# Designing a nanobody against a response regulatory domain

The target is a response regulatory domain-containing protein from unclassified Ignavibacteria.

Target sequence: MNILIVDDSPQIRINLKKFLSEIKGINVSGEAESSGDAVELINKIKPELIILDVELKNSSGFDVLKYVKKNMHSIVIMFTNHSSGYKNKAQAERADFFFDKTTELDKLLTTIKDLI

Starting nanobody, numbered sequentially along the chain: EVQLVESGGGLVQPGGSLRLSCAASGRTRNINIMAWFRQAPGQEREFVAGINWSGDNILYADSVRGRFTNSRDNSKNTLYLQMNSLRAEDTAVYYCAARPGNFDEILPDEDFYYYWGQGTLVTVSS

Structure prediction before any mutation:
Amino acid sequence: MNILIVDDSPQIRINLKKFLSEIKGINVSGEAESSGDAVELINKIKPELIILDVELKNSSGFDVLKYVKKNMHSIVIMFTNHSSGYKNKAQAERADFFFDKTTELDKLLTTIKDLI
Amino acid sequence: EVQLVESGGGLVQPGGSLRLSCAASGRTRNINIMAWFRQAPGQEREFVAGINWSGDNILYADSVRGRFTNSRDNSKNTLYLQMNSLRAEDTAVYYCAARPGNFDEILPDEDFYYYWGQGTLVTVSS
């Protein structure tokens, strides 16, 4: 299962890659920190699953989500801090999952294992 | 991986009833939304009914509202469709579908459903 990580924090991307590397059947095929770079990579690698932060470098994860749901069939997991402020918009824009970075990392990892 | 297996299809007269079942197995923990779709010969596949895990959000297509009842038994991982007052136009292959996610919104667009059964045939004929 090819995964794209979209988050503007290098530390978050490093930690996610570390935990995901322990899961058999996973390949982190790319990383991006802005919506423009993410869309470019999506077209190139056609990921099956995208872990997506809302607040990106000079851009919004919602632009990535809209692009994916219009053009692709990828599973999109929103993974973000300010979760209470973004959950309704993530649902309206058709995200598949929504998890809080500070409290729900274990749920994220368990969910990915079950999707393989 | 999730496997969906439909059963309960068959031949019935107009005005009759059938109950369809869909057994879900595998890693079903992430399945919130389950739905029924149907496809008549020469037609596009269309949404029939959907239900969330808790059963407190249920959506019906206009063509079946009041005649069909969608329900689920989570202890058995089974989705049900009770079909009453059947009409010739209900003749179709009925498919069970499931969407992974942690949102309760039921989407009638088949493109949001990741897991599908092989279907069960319902024929309504005099």
């Amino acid at each position: 299962m090819n995964i794209l990580i979209v988050d503007d924090s290098p530390q978050i991307r490093i930690n996610l890659k570390k935990f995901l590397s322990e899961i058999k059947g996973i390949n982190v095929s790319g990383e991006a920190e802005s919506s423009g770079d993410a869309v470019e990579l999506i077209n190139k690698i056609k990921p099956e699953l995208i872990i997506l932060d809302v607040e990106l470098k000079n851009s919004s994860g919602f632009d990535v989500l809209k692009y994916v749901k219009k053009n692709m069939h990828s599973i999109v997991i929103m993974f973000t801090n300010h979760s209470s402020g973004y959950k309704n918009k993530a649902q309206a824009e058709r995200a598949d999952f929504f998890f809080d970075k500070t409290t729900e990392l274990d749920k994220l990892l368990t969910t990915i294992k079950d999707l393989i | 991986e999730v496997q969906l297996v439909e059963s309960g299809g068959g031949l019935v007269q107009p005005g009759g009833s059938l109950r369809l079942s869909c057994a879900a197995s595998g890693r079903t923990r992430n399945i919130n939304i389950m739905a029924w779709f149907r496809q008549a010969p020469g037609q596009e596949r269309e949404f029939v009914a959907g239900i969330n895990w808790s059963g407190d959000n249920i959506l019906y297509a206009d063509s079946v509202r009041g005649r069909f009842t969608n329900s689920r038994d989570n202890s058995k991982n089974t989705l049900y469709l009770q079909m009453n007052s059947l009409r010739a136009e209900d003749t179709a292959v009925y498919y069970c579908a499931a969407r992974p996610g942690n949102f309760d919104e039921i989407l009638p667009d088949e493109d949001f459903y990741y897991y599908w059964g092989q279907g069960t045939l319902v024929t309504v004929s005099s």

All structures and binding outcomes here are computational predictions, and none comes from an experiment.

## Variant 1

Problem: How does P100R, in the binder's CDR3, compare with the starting design?

Solution: It ranks about the same, so the start remains the incumbent. The proline rests against target F97 and L115. Arginine instead reaches target I75 and forms a salt bridge with D96, but sits near the like-charged K69. Binder R99 loses its own bridge to D96, so gains and losses may cancel.

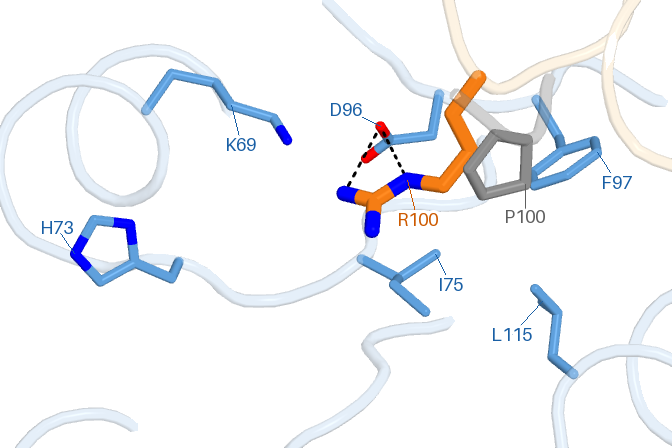
P100R near target K69, I75, D96, F97 and L115, with the old side chain gray, the new one orange and target residues blue. Only one of the repeated predictions is pictured each time, with dashes for its possible hydrogen bonds; some don't hold up in repeat predictions, and the text doesn't count them.

## Variant 2

Problem: What does R99S, also in CDR3, do?

Solution: It is predicted to destabilize the complex severely and is dropped. Binder R99 forms a salt bridge with target D96 and a hydrogen bond to the A95 backbone. With serine, no reliable binding arrangement emerges, which suggests that the long, positive side chain anchors the loop.

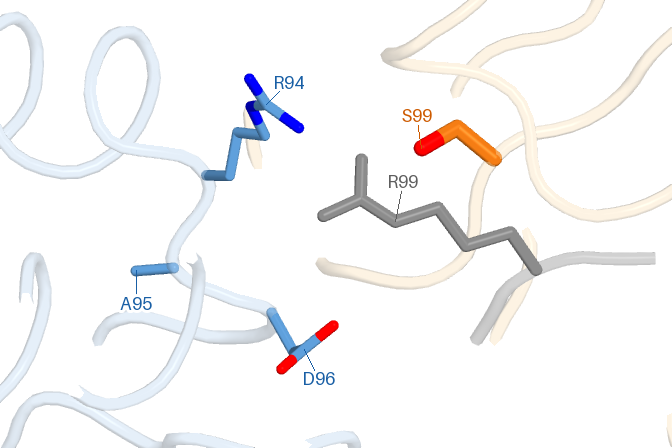
R99S beside target R94, A95 and D96.

## Variant 3

Problem: How does R27N/G101H/Y114Q, spanning CDR1 and CDR3, fare?

Solution: It scores far below the incumbent, which stays. Before the change, binder R27 lies against target D114, G101 grazes D96 and F97, and Y114 leans on I75. The variant cannot be placed with confidence. Histidine may crowd the space around the glycine, but no substitution can be blamed individually.

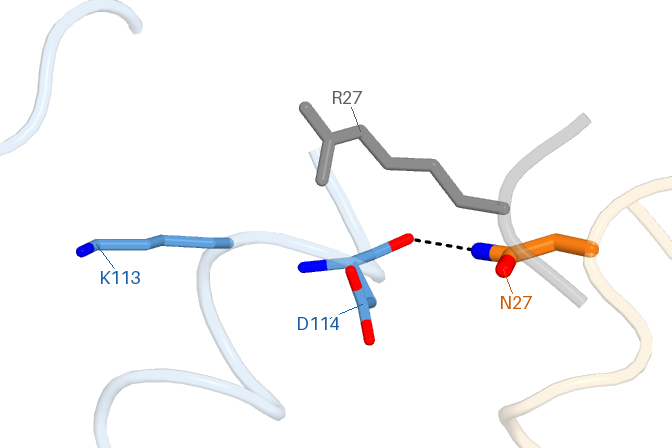
R27N with target K113 and D114.

## Variant 4

Problem: Does removing a CDR3 charge with D104N matter?

Solution: Predicted affinity is essentially unchanged, and the substitution is not kept. The aspartate only brushes target Q91, and asparagine makes no lasting contact, so this charge seems dispensable. Binder Y114 picks up hydrogen bonds to target K69 and the S74 backbone, with no net benefit.

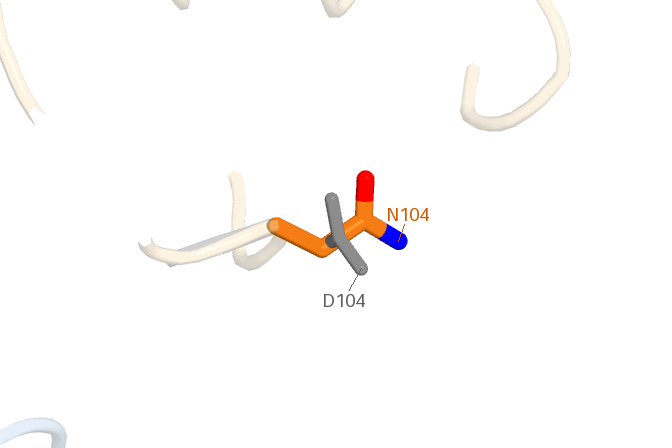
D104N, with no target residue close enough to be drawn.

## Variant 5

Problem: What follows when F112D replaces a CDR3 ring with an acid?

Solution: The variant ranks level with the incumbent and is set aside. Phenylalanine lies along target R94, and aspartate keeps that contact while adding a salt bridge. Pairing charges at a surface also costs favorable contact with water, which may cancel the gain.

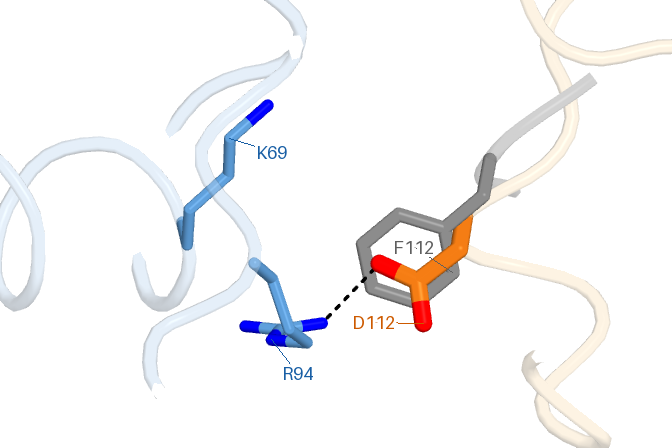
F112D with target K69 and R94.

## Variant 6

Problem: What is the effect of Y115L, at the end of CDR3?

Solution: Predicted affinity is lower, so the tyrosine stays. It only skims the target's L115, and the new leucine has no persistent target contact. Binder N30 also loses its hydrogen bond to the target T111 backbone. These small changes do not readily explain the drop; the ring may support the binder's own loops.

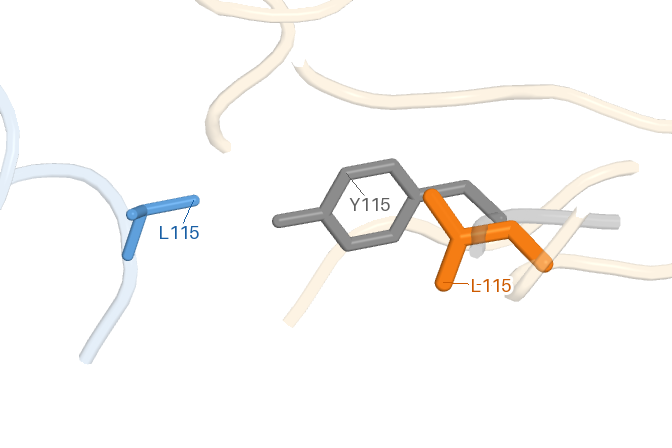
Binder Y115L near the target's L115.

## Variant 7

Problem: How does N30A, in CDR1, perform?

Solution: It is predicted to stabilize the complex and becomes the incumbent. Asparagine touches target F97 and T111 and hydrogen-bonds to the T111 backbone, whereas alanine settles against target L115. A small nonpolar group plausibly suits this hydrophobic patch better than an amide.

Other contacts shift too. Binder D109 gains a salt bridge with target R94 as binder F112 leaves it, binder R29 rests against target D114, and binder Y114 hydrogen-bonds to target K69.

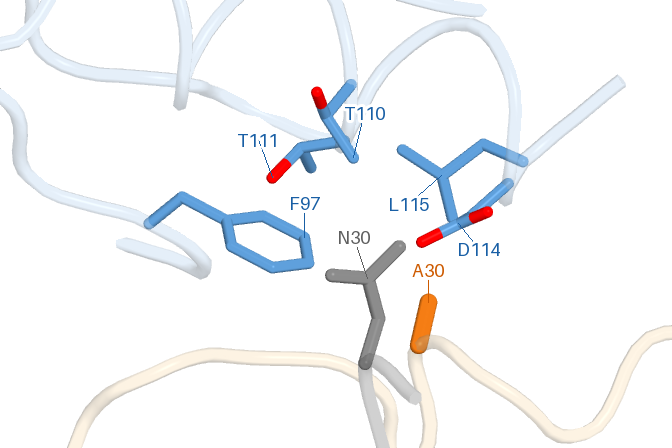
N30A among target F97, T110, T111, D114 and L115.

## Variant 8

Problem: Where does A30Q/R99E/Y114F, in CDR1 and CDR3, rank against the incumbent?

Solution: It ranks far worse and is discarded, with no dependable model of the complex. Glutamine replaces the alanine beside target L115, and phenylalanine lacks the hydroxyl that binder Y114 offers to target K69 and D96. Glutamate puts a negative charge where R99 pairs with target D96. That reversal is a likely cause, given R99S, though it is not isolated here.

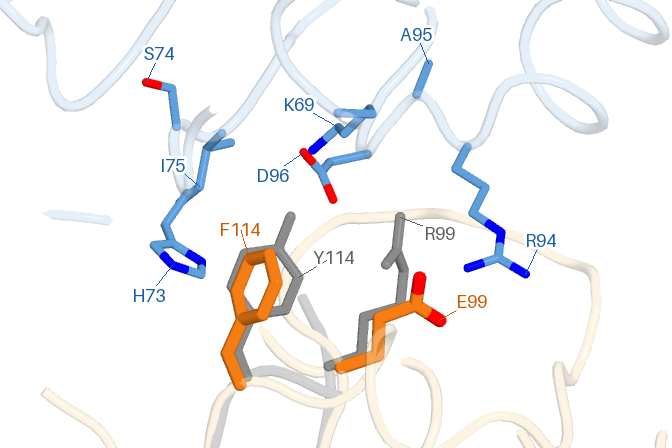
Y114F and R99E laid onto the earlier design's pose, near target K69, I75, R94, A95 and D96.

## Variant 9

Problem: What happens with N102M/F103M/Y114G, all in CDR3?

Solution: Predicted affinity is much lower, and the incumbent stands. Binder N102 pairs its backbone with that of target D96, touches F97 and hydrogen-bonds to the F98 backbone. Binder F103 nestles among target K87, A90, Q91 and A95 through F98, while Y114 meets target K69, I75 and D96.

The variant has no convincing placement. Flexible methionines may substitute poorly for the amide and ring, and glycine removes a side chain altogether, but their effects cannot be separated.

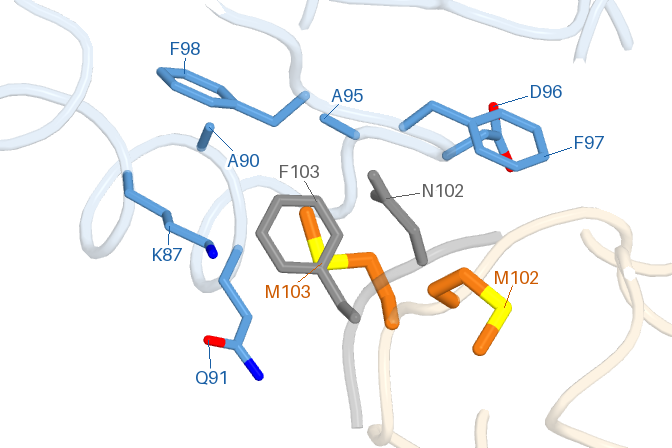
F103M and N102M with target K87, A90, Q91 and A95 through F98.

## Variant 10

Problem: Does shortening a CDR3 acid with E105D change the ranking?

Solution: The ranking holds steady, and the substitution is not adopted here. Glutamate rests against target Q91; aspartate does too and adds a hydrogen bond to it. That bond may merely replace one with water.

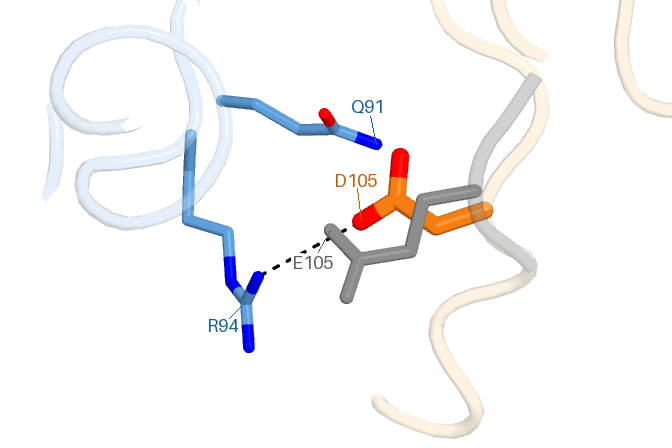
E105D beside target Q91 and R94.

## Variant 11

Problem: How does F112D behave now that the incumbent carries N30A?

Solution: It scores on a par with the incumbent and is again left out. Here binder F112 has no sustained target contact. Aspartate forms a salt bridge with target R94, but binder D109 loses its own, so one acidic partner apparently replaces another.

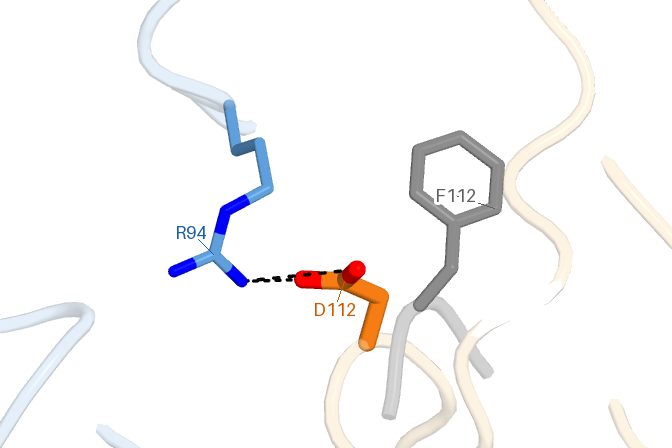
F112D next to target R94.

## Variant 12

Problem: What does R27P/P100L/F103Q, across CDR1 and CDR3, do?

Solution: It is predicted to destabilize the complex greatly and is rejected. At binder position 27, proline touches target D114 but gives up arginine's hydrogen bond to the I116 backbone. Leucine at 100 keeps target F97 and adds I75 and L115. Glutamine at 103 retains only target Q91 from the broad pocket around the phenylalanine.

Binder A30 also loses target L115. The vacated pocket is a plausible main cause, although this combination cannot prove it.

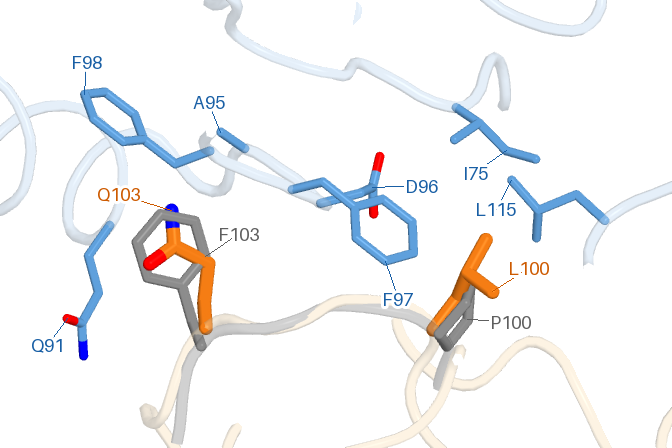
F103Q and P100L with target I75, Q91, A95 through F98 and L115.

## Variant 13

Problem: How does the CDR3 combination R99Y/F103N/D104N compare?

Solution: It scores far below the incumbent and goes no further. No trustworthy bound structure results. Tyrosine cannot reproduce binder R99's salt bridge to target D96, and asparagine is smaller and more polar than the F103 ring lying against target A90 and F97. D104N alone is neutral in the starting design, so suspicion falls on the other substitutions.

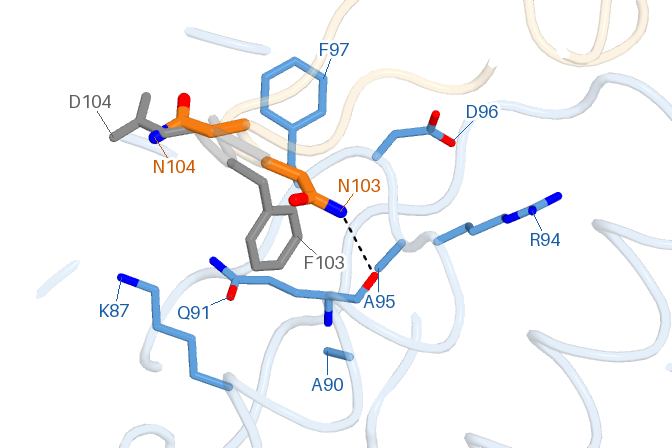
F103N and D104N near target K87, A90, Q91 and R94 through F97.

## Variant 14

Problem: What is the result of G101P, in CDR3?

Solution: The variant ranks far worse and is not retained. Glycine makes only glancing contact with target D96 and F97, yet with proline the binding geometry becomes uncertain. Proline restricts the backbone and lacks an amide hydrogen, so it may distort the stretch that positions binder N102 and F103.

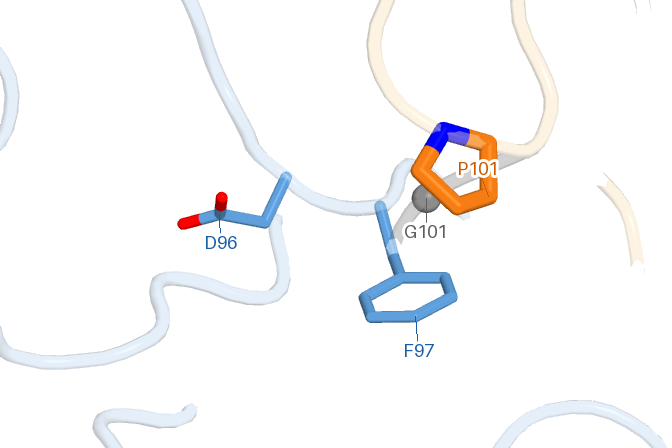
G101P beside target D96 and F97.

## Variant 15

Problem: How does G101S/E105D/F112D, all in CDR3, fare?

Solution: Predicted affinity is higher, and all three substitutions enter the incumbent. Where glycine only grazes the target, serine hydrogen-bonds to the D96 backbone. Binder D105 adds a hydrogen bond to target Q91, and D112 takes over the salt bridge to target R94 from binder D109.

E105D and F112D are each neutral alone, which points toward the serine or a joint effect. G101S is never tested alone, so the credit belongs to the combination.

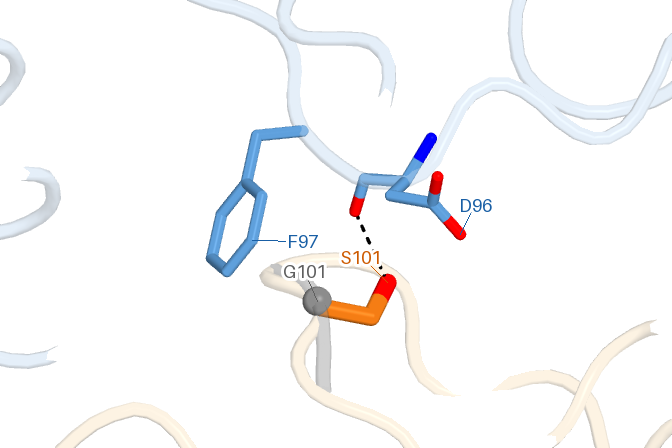
G101S with target D96 and F97.

## What the target wants from a binder

The best design carries N30A/G101S/E105D/F112D. It ranks far better than the start, and its interface is predicted with confidence.

Final sequence: EVQLVESGGGLVQPGGSLRLSCAASGRTRAINIMAWFRQAPGQEREFVAGINWSGDNILYADSVRGRFTNSRDNSKNTLYLQMNSLRAEDTAVYYCAARPSNFDDILPDEDDYYYWGQGTLVTVSS

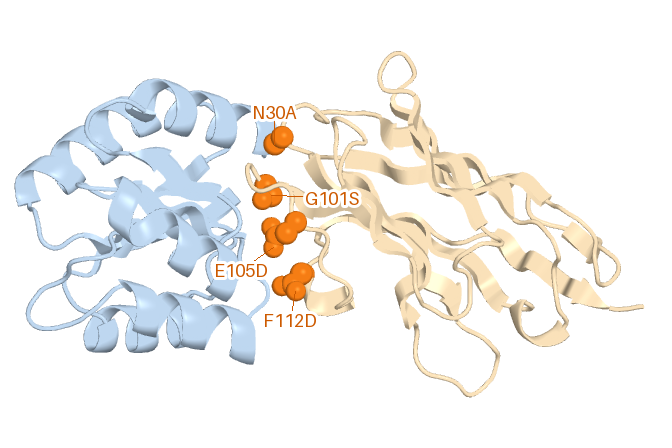
The whole final complex, with the target pale blue, the binder pale orange and side chains that differ from the start as orange spheres.

The predictions favor a CDR3 that runs along target R94 through F98. Binder position 99 calls for arginine, which pairs with target D96 and bonds to the neighboring backbone. Position 101 suits a small residue, glycine or serine. Binder N102 bonds to the target backbone, and the F103 ring fills the pocket between the helix bearing A90 and the strand bearing F97. Both appear worth keeping, as does binder Y114 against target I75, though the evidence for these comes only from combined substitutions.

Around this core, the predictions favor a small nonpolar side chain at binder position 30, facing target L115, and tyrosine over leaucine at binder position 115. Aspartates at 105 and 112 complement target Q91 and R94 but bring no gain singly. The changes to avoid are replacing R99, putting proline at 101 and, less certainly, adding bulk at 101 or removing the ring at 103.